Substitutions in a minibinder against a Sulfitobacter protein

The target was a 3-hydroxyacyl-CoA dehydrogenase C-terminal domain-containing protein from Sulfitobacter sp.

Target sequence, possibly a single domain: MITAHPFNPPHLVPLVELFGPDDAILSVAEQVYRGLGSVPVRLKKEAVGHIANRLASALWREAVHLVAEGIADVEAVDIALVNGPGLRWSVLGAHMAYHLGGGPGGMTSYLEHLGPSQEKRWADLGTPSLTSGVRSQLILGVETEAAGRSIPELEAERDAALIALAKLRKLQK

Starting binder sequence: GRRYSSEEILEEAERVAEEVVKEARKQGDEDLAERAERYLEEVKEYVKSDSPYDKEVAGFKLHALRFQLLRLKAQ

Predicted complex (target, then binder):
């Protein structure tokens, strides 16, 4: 038996994460999901949050840390993410992005020259708690960023953008 | 995902595949409509089997149909 985990919102995000003990049935499952437009990936080991939610949690933890430490407000963090690395992640995964970041020498060069500075940065990343003060900062910050738009209005904006991105990605295939 | 009996798998697959075919043709995607029809016919054959393997594969086909329906309705 295998597990198949979609990513939210499942009506717009095609990822399906597969995990199970039998490689033969996992291969069949991949073919089945791919044949109707999903994007399947296999996990080699079970993990809390699988792949996608674990990555999302790591990102959000640091986004909370930046606010909690007074480095930037909620809206500034979201602007930096969406217009910086988040923009690239719509077309490149994290590992390929750093491969390209090494220039002509690729990942080998990146790891040799910038790997140590990345490890220093990782050691400095935050482990915030959602205390009452932090929760208040996040709540007020998103209210300011929303600028009077309701949840349904915000969802409509998100969905419209994701639909447009999905159409663009079909043309690039 | 949730496990279904063979009868439940077939009933749900018939319902979902019909909607996928309808939406795909409404959007002009005949190839997708034909693939959805093929998946339904395959589910019908798999659920005739006593094999747990065949039931699991039929379940994957049902889940794939559901995901595609959600995406078609979003577009």
């Amino acid at each position: 038996m295998i597990t198949a985990h979609p990513f939210n919102p499942p009506h717009l995000v095609p990822l399906v994460e597969l995990f199970g003990p039998d490689d033969a049935i996992l291969s069949v499952a991949e073919q089945v999901y791919r044949g109707l437009g999903s994007v399947p990936v296999r996990l080699k080991k079970e993990a809390v949050g699988h792949i996608a939610n674990r990555l999302a949690s790591a990102l959000w933890r640091e986004a909370v840390h930046l606010v909690a430490e007074g480095i930037a407000d909620v809206e500034a963090v979201d602007i930096a993410l969406v217009n910086g690395p988040g923009l690239r992640w719509s077309v490149l995964g994290a590992h390929m992005a750093y491969h390209l970041g090494g220039g002509p020498g690729g990942m080998t060069s990146y790891l040799e020259h910038l790997g140590p500075s990345q490890e220093k940065r990782w050691a400095d990343l935050g482990t915030p708690s959602l205390t009452s003060g932090v929760r208040s900062q996040l709540i007020l910050g998103v209210e300011t960023e929303a600028a009077g738009r309701s949840i349904p209005e915000l969802e409509a904006e998100r969905d419209a953008a994701l639909i447009a991105l999905a159409k663009l990605r079909k043309l690039q295939k | 995902g949730r496990r279904y009996s063979s009868e439940e798998i077939l009933e749900e697959a018939e319902r979902v595949a019909e909607e996928v075919v309808k939406e795909a043709r409404k959007q002009g995607d005949e190839d997708l409509a034909e693939r959805a029809e093929r998946y339904l016919e395959e589910v019908k054959e798999y659920v005739k089997s006593d094999s747990p393997y065949d039931k699991e594969v039929a379940g994957f086909k049902l889940h794939a149909l559901r995901f595609q329906l959600l995406r078609l309705k979003a577009q």

All structures were modelled, and every statement about binding is a prediction from a computed interface score, not a measurement.

Round 1. E56R+L70M was inferior by the score to the starting design, which remained the parent. Binder Glu56 had rested against target Met1 and Ile25 and hydrogen-bonded to the Ile2 backbone, whereas Arg56 kept only Ile25. Binder Met70 added target Pro10 to its His11 contact, but binder Arg71 lost a backbone hydrogen bond. A positive charge may suit the target's N-terminus poorly.

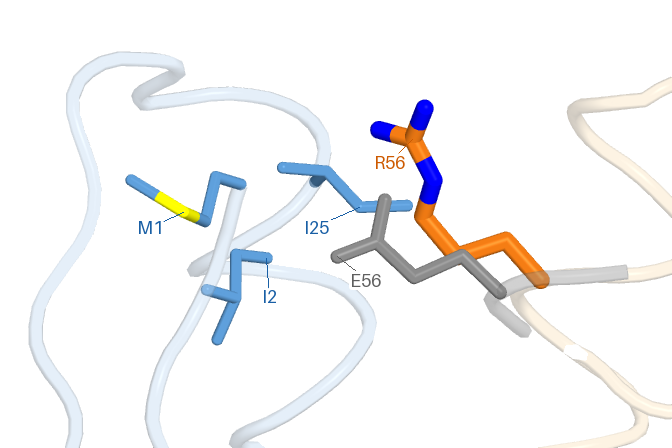
E56R beside target Met1, Ile2 and Ile25, with the old side chain gray, the new one orange and target residues blue. Dashes in these pictures mark polar contacts in a single prediction; some don't hold up in repeat predictions, and the text doesn't count them.

Round 2. E56H+R71Y was expected to be a much weaker binder and was discarded. The complex could not be modelled reliably, leaving the new contacts unknown. In the parent, Arg71 lay against target His11 and hydrogen-bonded to Ser38 and the Leu36 backbone. Replacing it together with Glu56 probably removed polar anchors from both ends of the binder's helix 3.

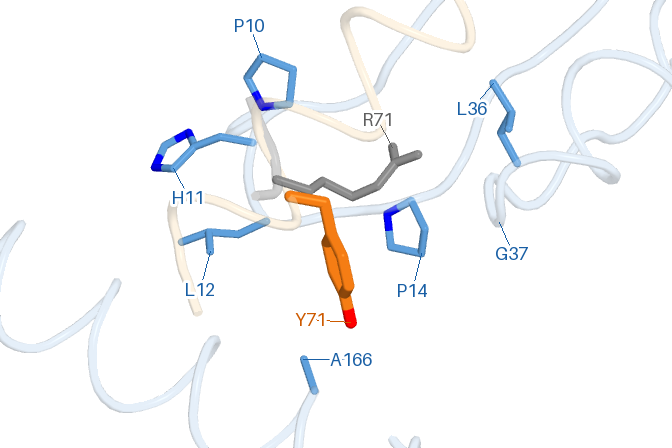
R71Y near target Pro10, His11, Pro14, Leu36 and Gly37.

Round 3. H63Y+R71F was far inferior by the score and was dropped. Binder His63 had contacted target Tyr33, but the variant had no dependable placement. Phenylalanine cannot form the side-chain hydrogen bonds of Arg71, a plausible cost that could not be separated from that of the larger ring at position 63.

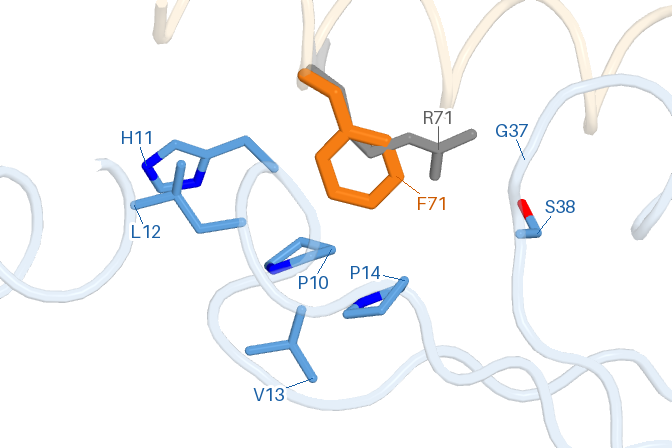
R71F near target His11, Pro14, Gly37 and Ser38.

Round 4. R3Q+F60Y+Q75R gave a design expected to bind much more weakly, and the parent stood. Its bound arrangement was uncertain. The binder's loop residues Arg3 and Gln75 had made little or no contact, while Phe60 sat among target Ile2, Ile25, Ala29 and Val32. Forcing a hydroxyl into that nonpolar hollow was the likeliest cause.

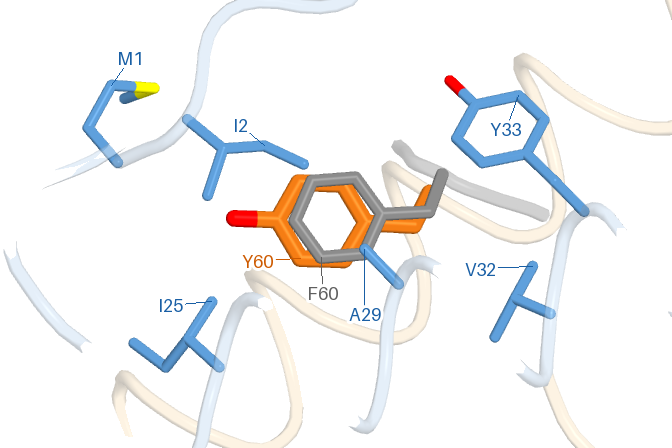
F60Y among target Ile2, Ile25, Ala29, Val32 and Tyr33.

Round 5. H63Q+A64Y was rejected as far inferior by the score. No trustworthy complex emerged. Binder Ala64 had fitted against target Val32, Tyr33 and Leu36, where a tyrosine may have lacked room. Losing the neighbouring His63 ring from target Tyr33 could also have contributed.

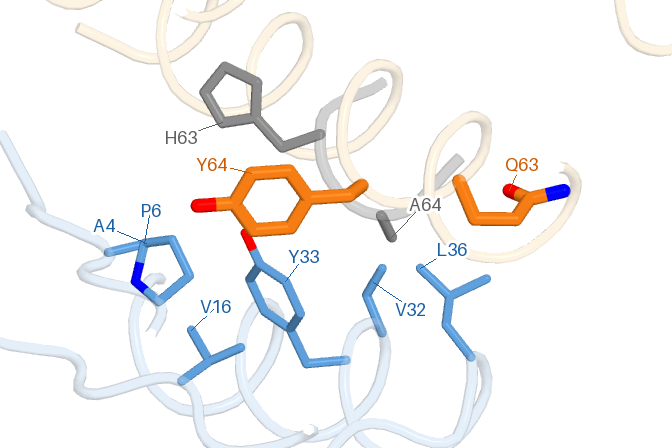
H63Q+A64Y near target Pro6, Val32, Tyr33 and Leu36.

Round 6. Y53F+L70G was expected to be a weaker binder and was not kept. Binder Phe53 preserved the tyrosine's contact with target Ile25, but Gly70 only grazed target His11, which Leu70 had leaned against. Binder Phe67 shifted from target Pro6 and Val16 to His11, Val13 and Pro14. Glycine may have both removed packing and loosened helix 3.

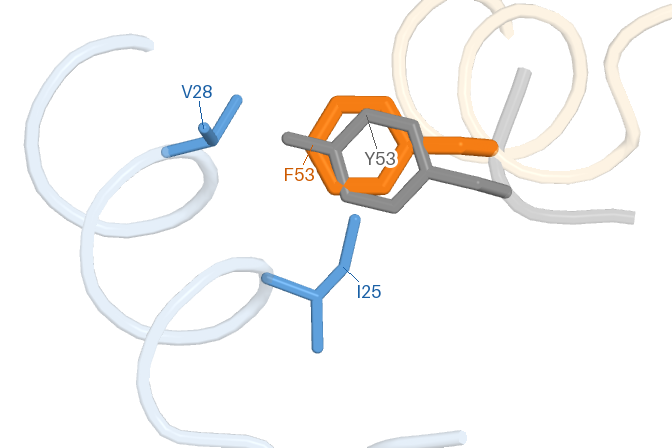
Y53F beside target Ile25 and Val28.

Round 7. K44R+F67M was superior by the score and became the parent. Binder position 44, in helix 2, made no lasting target contact with either side chain, and Met67 met the same target residues as Phe67: Pro6, Val16 and Tyr33. Flexible methionine may have fitted this surface more easily, but the contacts themselves did not explain the gain.

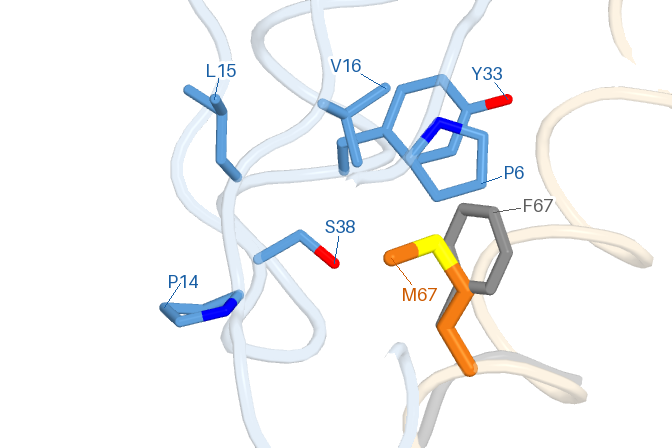
F67M near target Pro6, Pro14, Val16 and Tyr33.

Round 8. With Y39R+L70F, the design was expected to be a much weaker binder, so the parent was retained. Binder Tyr39, in helix 2, had covered target Val32, Gly35 and Leu36 and hydrogen-bonded to the Val32 backbone, while binder Leu70 met target Pro10 and His11. The variant could not be placed with confidence, and disruption of either patch might have been responsible.

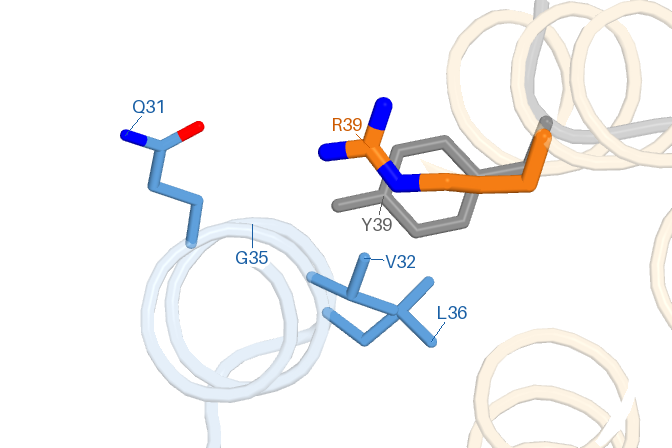
Y39R beside target Gln31, Val32, Gly35 and Leu36.

Round 9. L32E+Y39S proved far inferior by the score and was set aside. Its contacts could not be established. Serine was probably too short to cover the target surface beneath binder Tyr39, and Glu32 put a charge where the binder's leucine had brushed target Leu36.

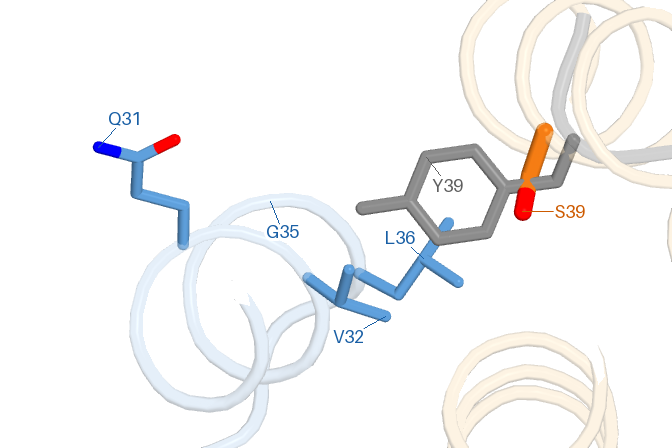
Y39S beside target Gln31, Val32, Gly35 and Leu36.

Round 10. F60I+K61S+Q68L was expected to be a stronger binder, and all three substitutions were carried forward. Binder Ile60 kept target Ile2, Ala29 and Val32 and exchanged Ile25 for Tyr33. Ser61 largely gave up the lysine's contact with target Val32, while Leu68 settled against target Leu36, which glutamine had only skimmed. Binder Arg71 gained a hydrogen bond to the target Gly37 backbone, and that of binder Tyr39 moved to the target Gln31 backbone. Better nonpolar fit was a reasonable explanation, although no substitution was tested alone.

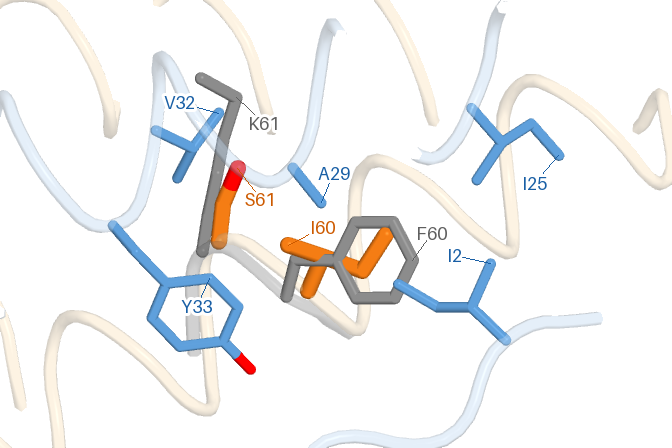
F60I+K61S near target Ile2, Ile25, Ala29, Val32 and Tyr33.

Round 11. Y39R+Y53F was superior by the score and replaced the parent. Binder Arg39 lay along target Val32 and Leu36, presumably through its aliphatic stem, but lost the tyrosine's hydrogen bond and Gly35 contact. Binder Phe53 reached target Ala24 as well as Ile25. Both substitutions had earlier appeared in inferior designs that also replaced Leu70. This cast suspicion on the changes at position 70, although the parent had since changed too.

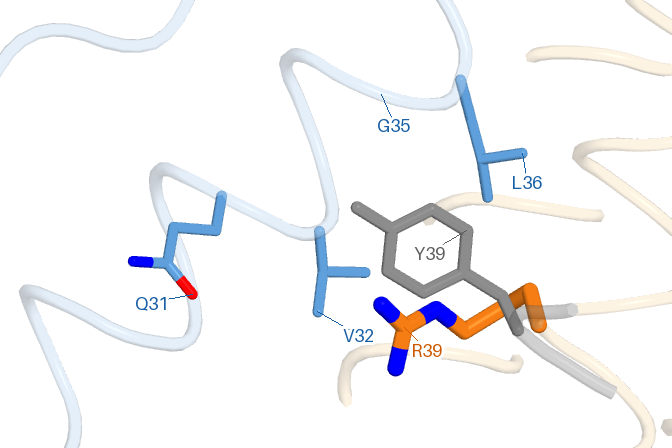
Y39R with target Gln31, Val32, Gly35 and Leu36.

Round 12. A36I+M67L+L68E was expected to bind more weakly and was discarded. Binder Ile36 and Ala64 gained contact with target Leu36, and Leu67 touched target Pro6 and Tyr33, where Met67 by now met only Pro6. Glu68 still lay against target Leu36, but binder Arg71 lost its hydrogen bond to that residue's backbone. This loss and a carboxylate on a nonpolar surface may have outweighed the added packing.

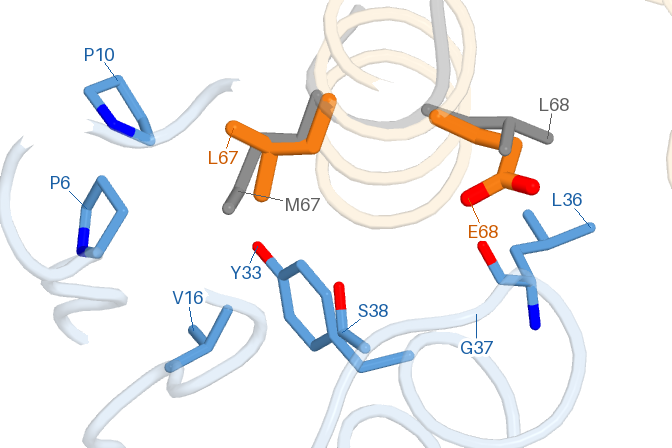
M67L+L68E near target Pro6, Tyr33, Leu36 and Gly37.

Round 13. E56Q+R66E was about level with the parent by the score and was not adopted. Binder Glu56 had hydrogen-bonded to the backbones of target Met1 and Ile2, and Gln56 retained the Met1 bond and the Ile25 contact. Binder position 66 stayed off the interface. New contacts from binder Phe53, Ile60 and Met67 may have offset the lost bond.

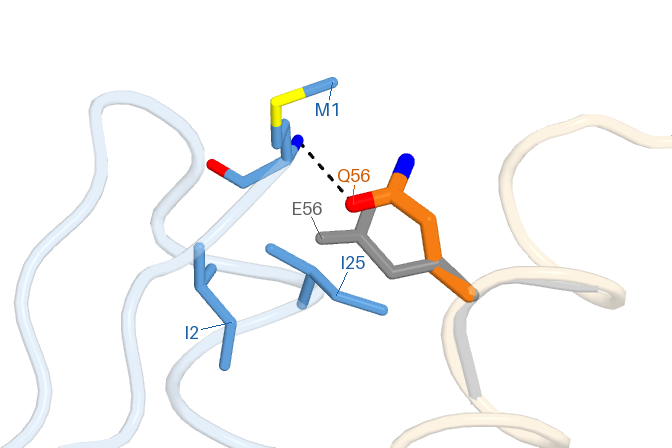
E56Q beside target Met1, Ile2 and Ile25.

Round 14. Y46H+E56Q left expected binding essentially unchanged, and the parent stayed. Neither side chain at binder position 46 engaged the target steadily, and Gln56 again bonded to the target Met1 backbone and touched Ile25. A negative charge at position 56 therefore seemed dispensable when an amide took its place.

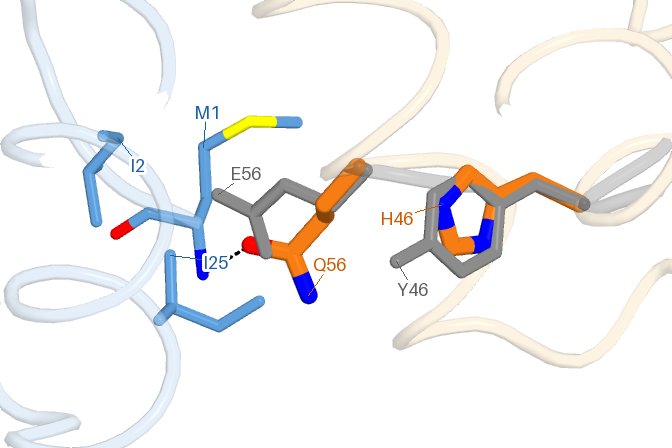
Y46H+E56Q with target Met1, Ile2 and Ile25.

Round 15. E37L+V47I made no appreciable difference to the score and was not retained. Both positions lay in the binder's helix 2 and lacked persistent target contacts before and after, consistent with the neutral outcome.

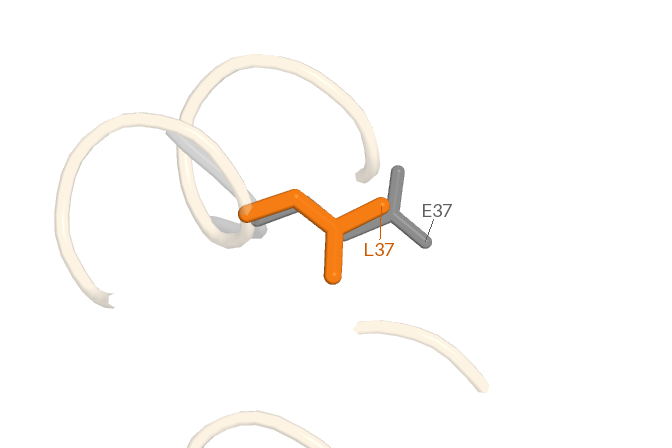
E37L, with no target residue close enough to be drawn.

Round 16. D31E+K55I was expected to bind about as well as the parent, which was kept. Neither binder position engaged the target steadily in either design. Elsewhere, binder Met67 regained target Tyr33 and binder Arg71 bonded to the target Gly37 backbone, without evident benefit.

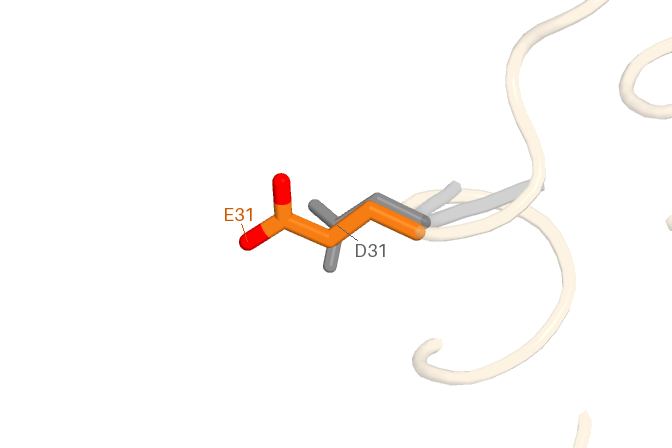
D31E, with no target residue near enough to appear.

The best design came from round 11 and carried Y39R+K44R+Y53F+F60I+K61S+F67M+Q68L. It was expected to be a much stronger binder than the starting design, and its interface was modelled with confidence.

Final binder sequence: GRRYSSEEILEEAERVAEEVVKEARKQGDEDLAERAERRLEEVREYVKSDSPFDKEVAGISLHALRMLLLRLKAQ

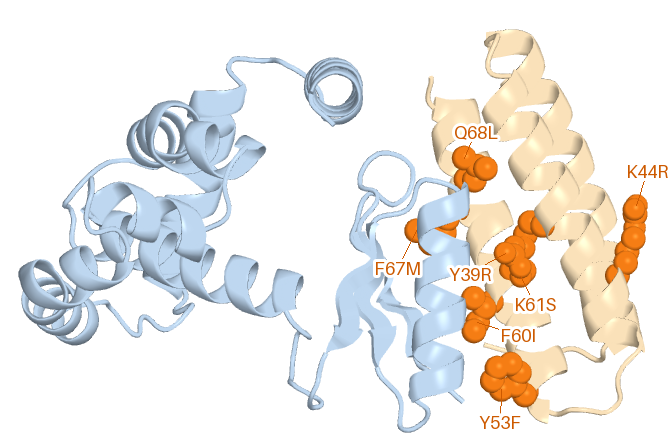
The final complex, with the target pale blue, the binder pale orange and side chains differing from the start as orange spheres.

Overall, the predictions favored a largely nonpolar face on binder helix 3. Phe53 and Val57 covered target Ala24, Ile25 and Val28, Ile60 sat among target Ile2, Ala29, Val32 and Tyr33, and His63 and the small Ala64 met target Tyr33. Further along, Leu65 and Leu68 covered target Leu36, Met67 met target Pro6, and Leu70 lay against target Pro10 and His11. Hydrogen bonds flanked this face, from glutamate or glutamine at binder position 56 to the target's N-terminal backbone, and from Arg71 to target Leu36 and Ser38. In helix 2, Arg35 bonded to the target Gly35 backbone, and a long side chain at position 39 covered target Val32 and Leu36.

The predictions disfavored binders with aromatic residues at position 71, tyrosine at 60 or 64, arginine or histidine at 56, serine at 39, glutamate at 68, or any tested replacement of Leu70. Each came with other substitutions, so these individual preferences remained inferences.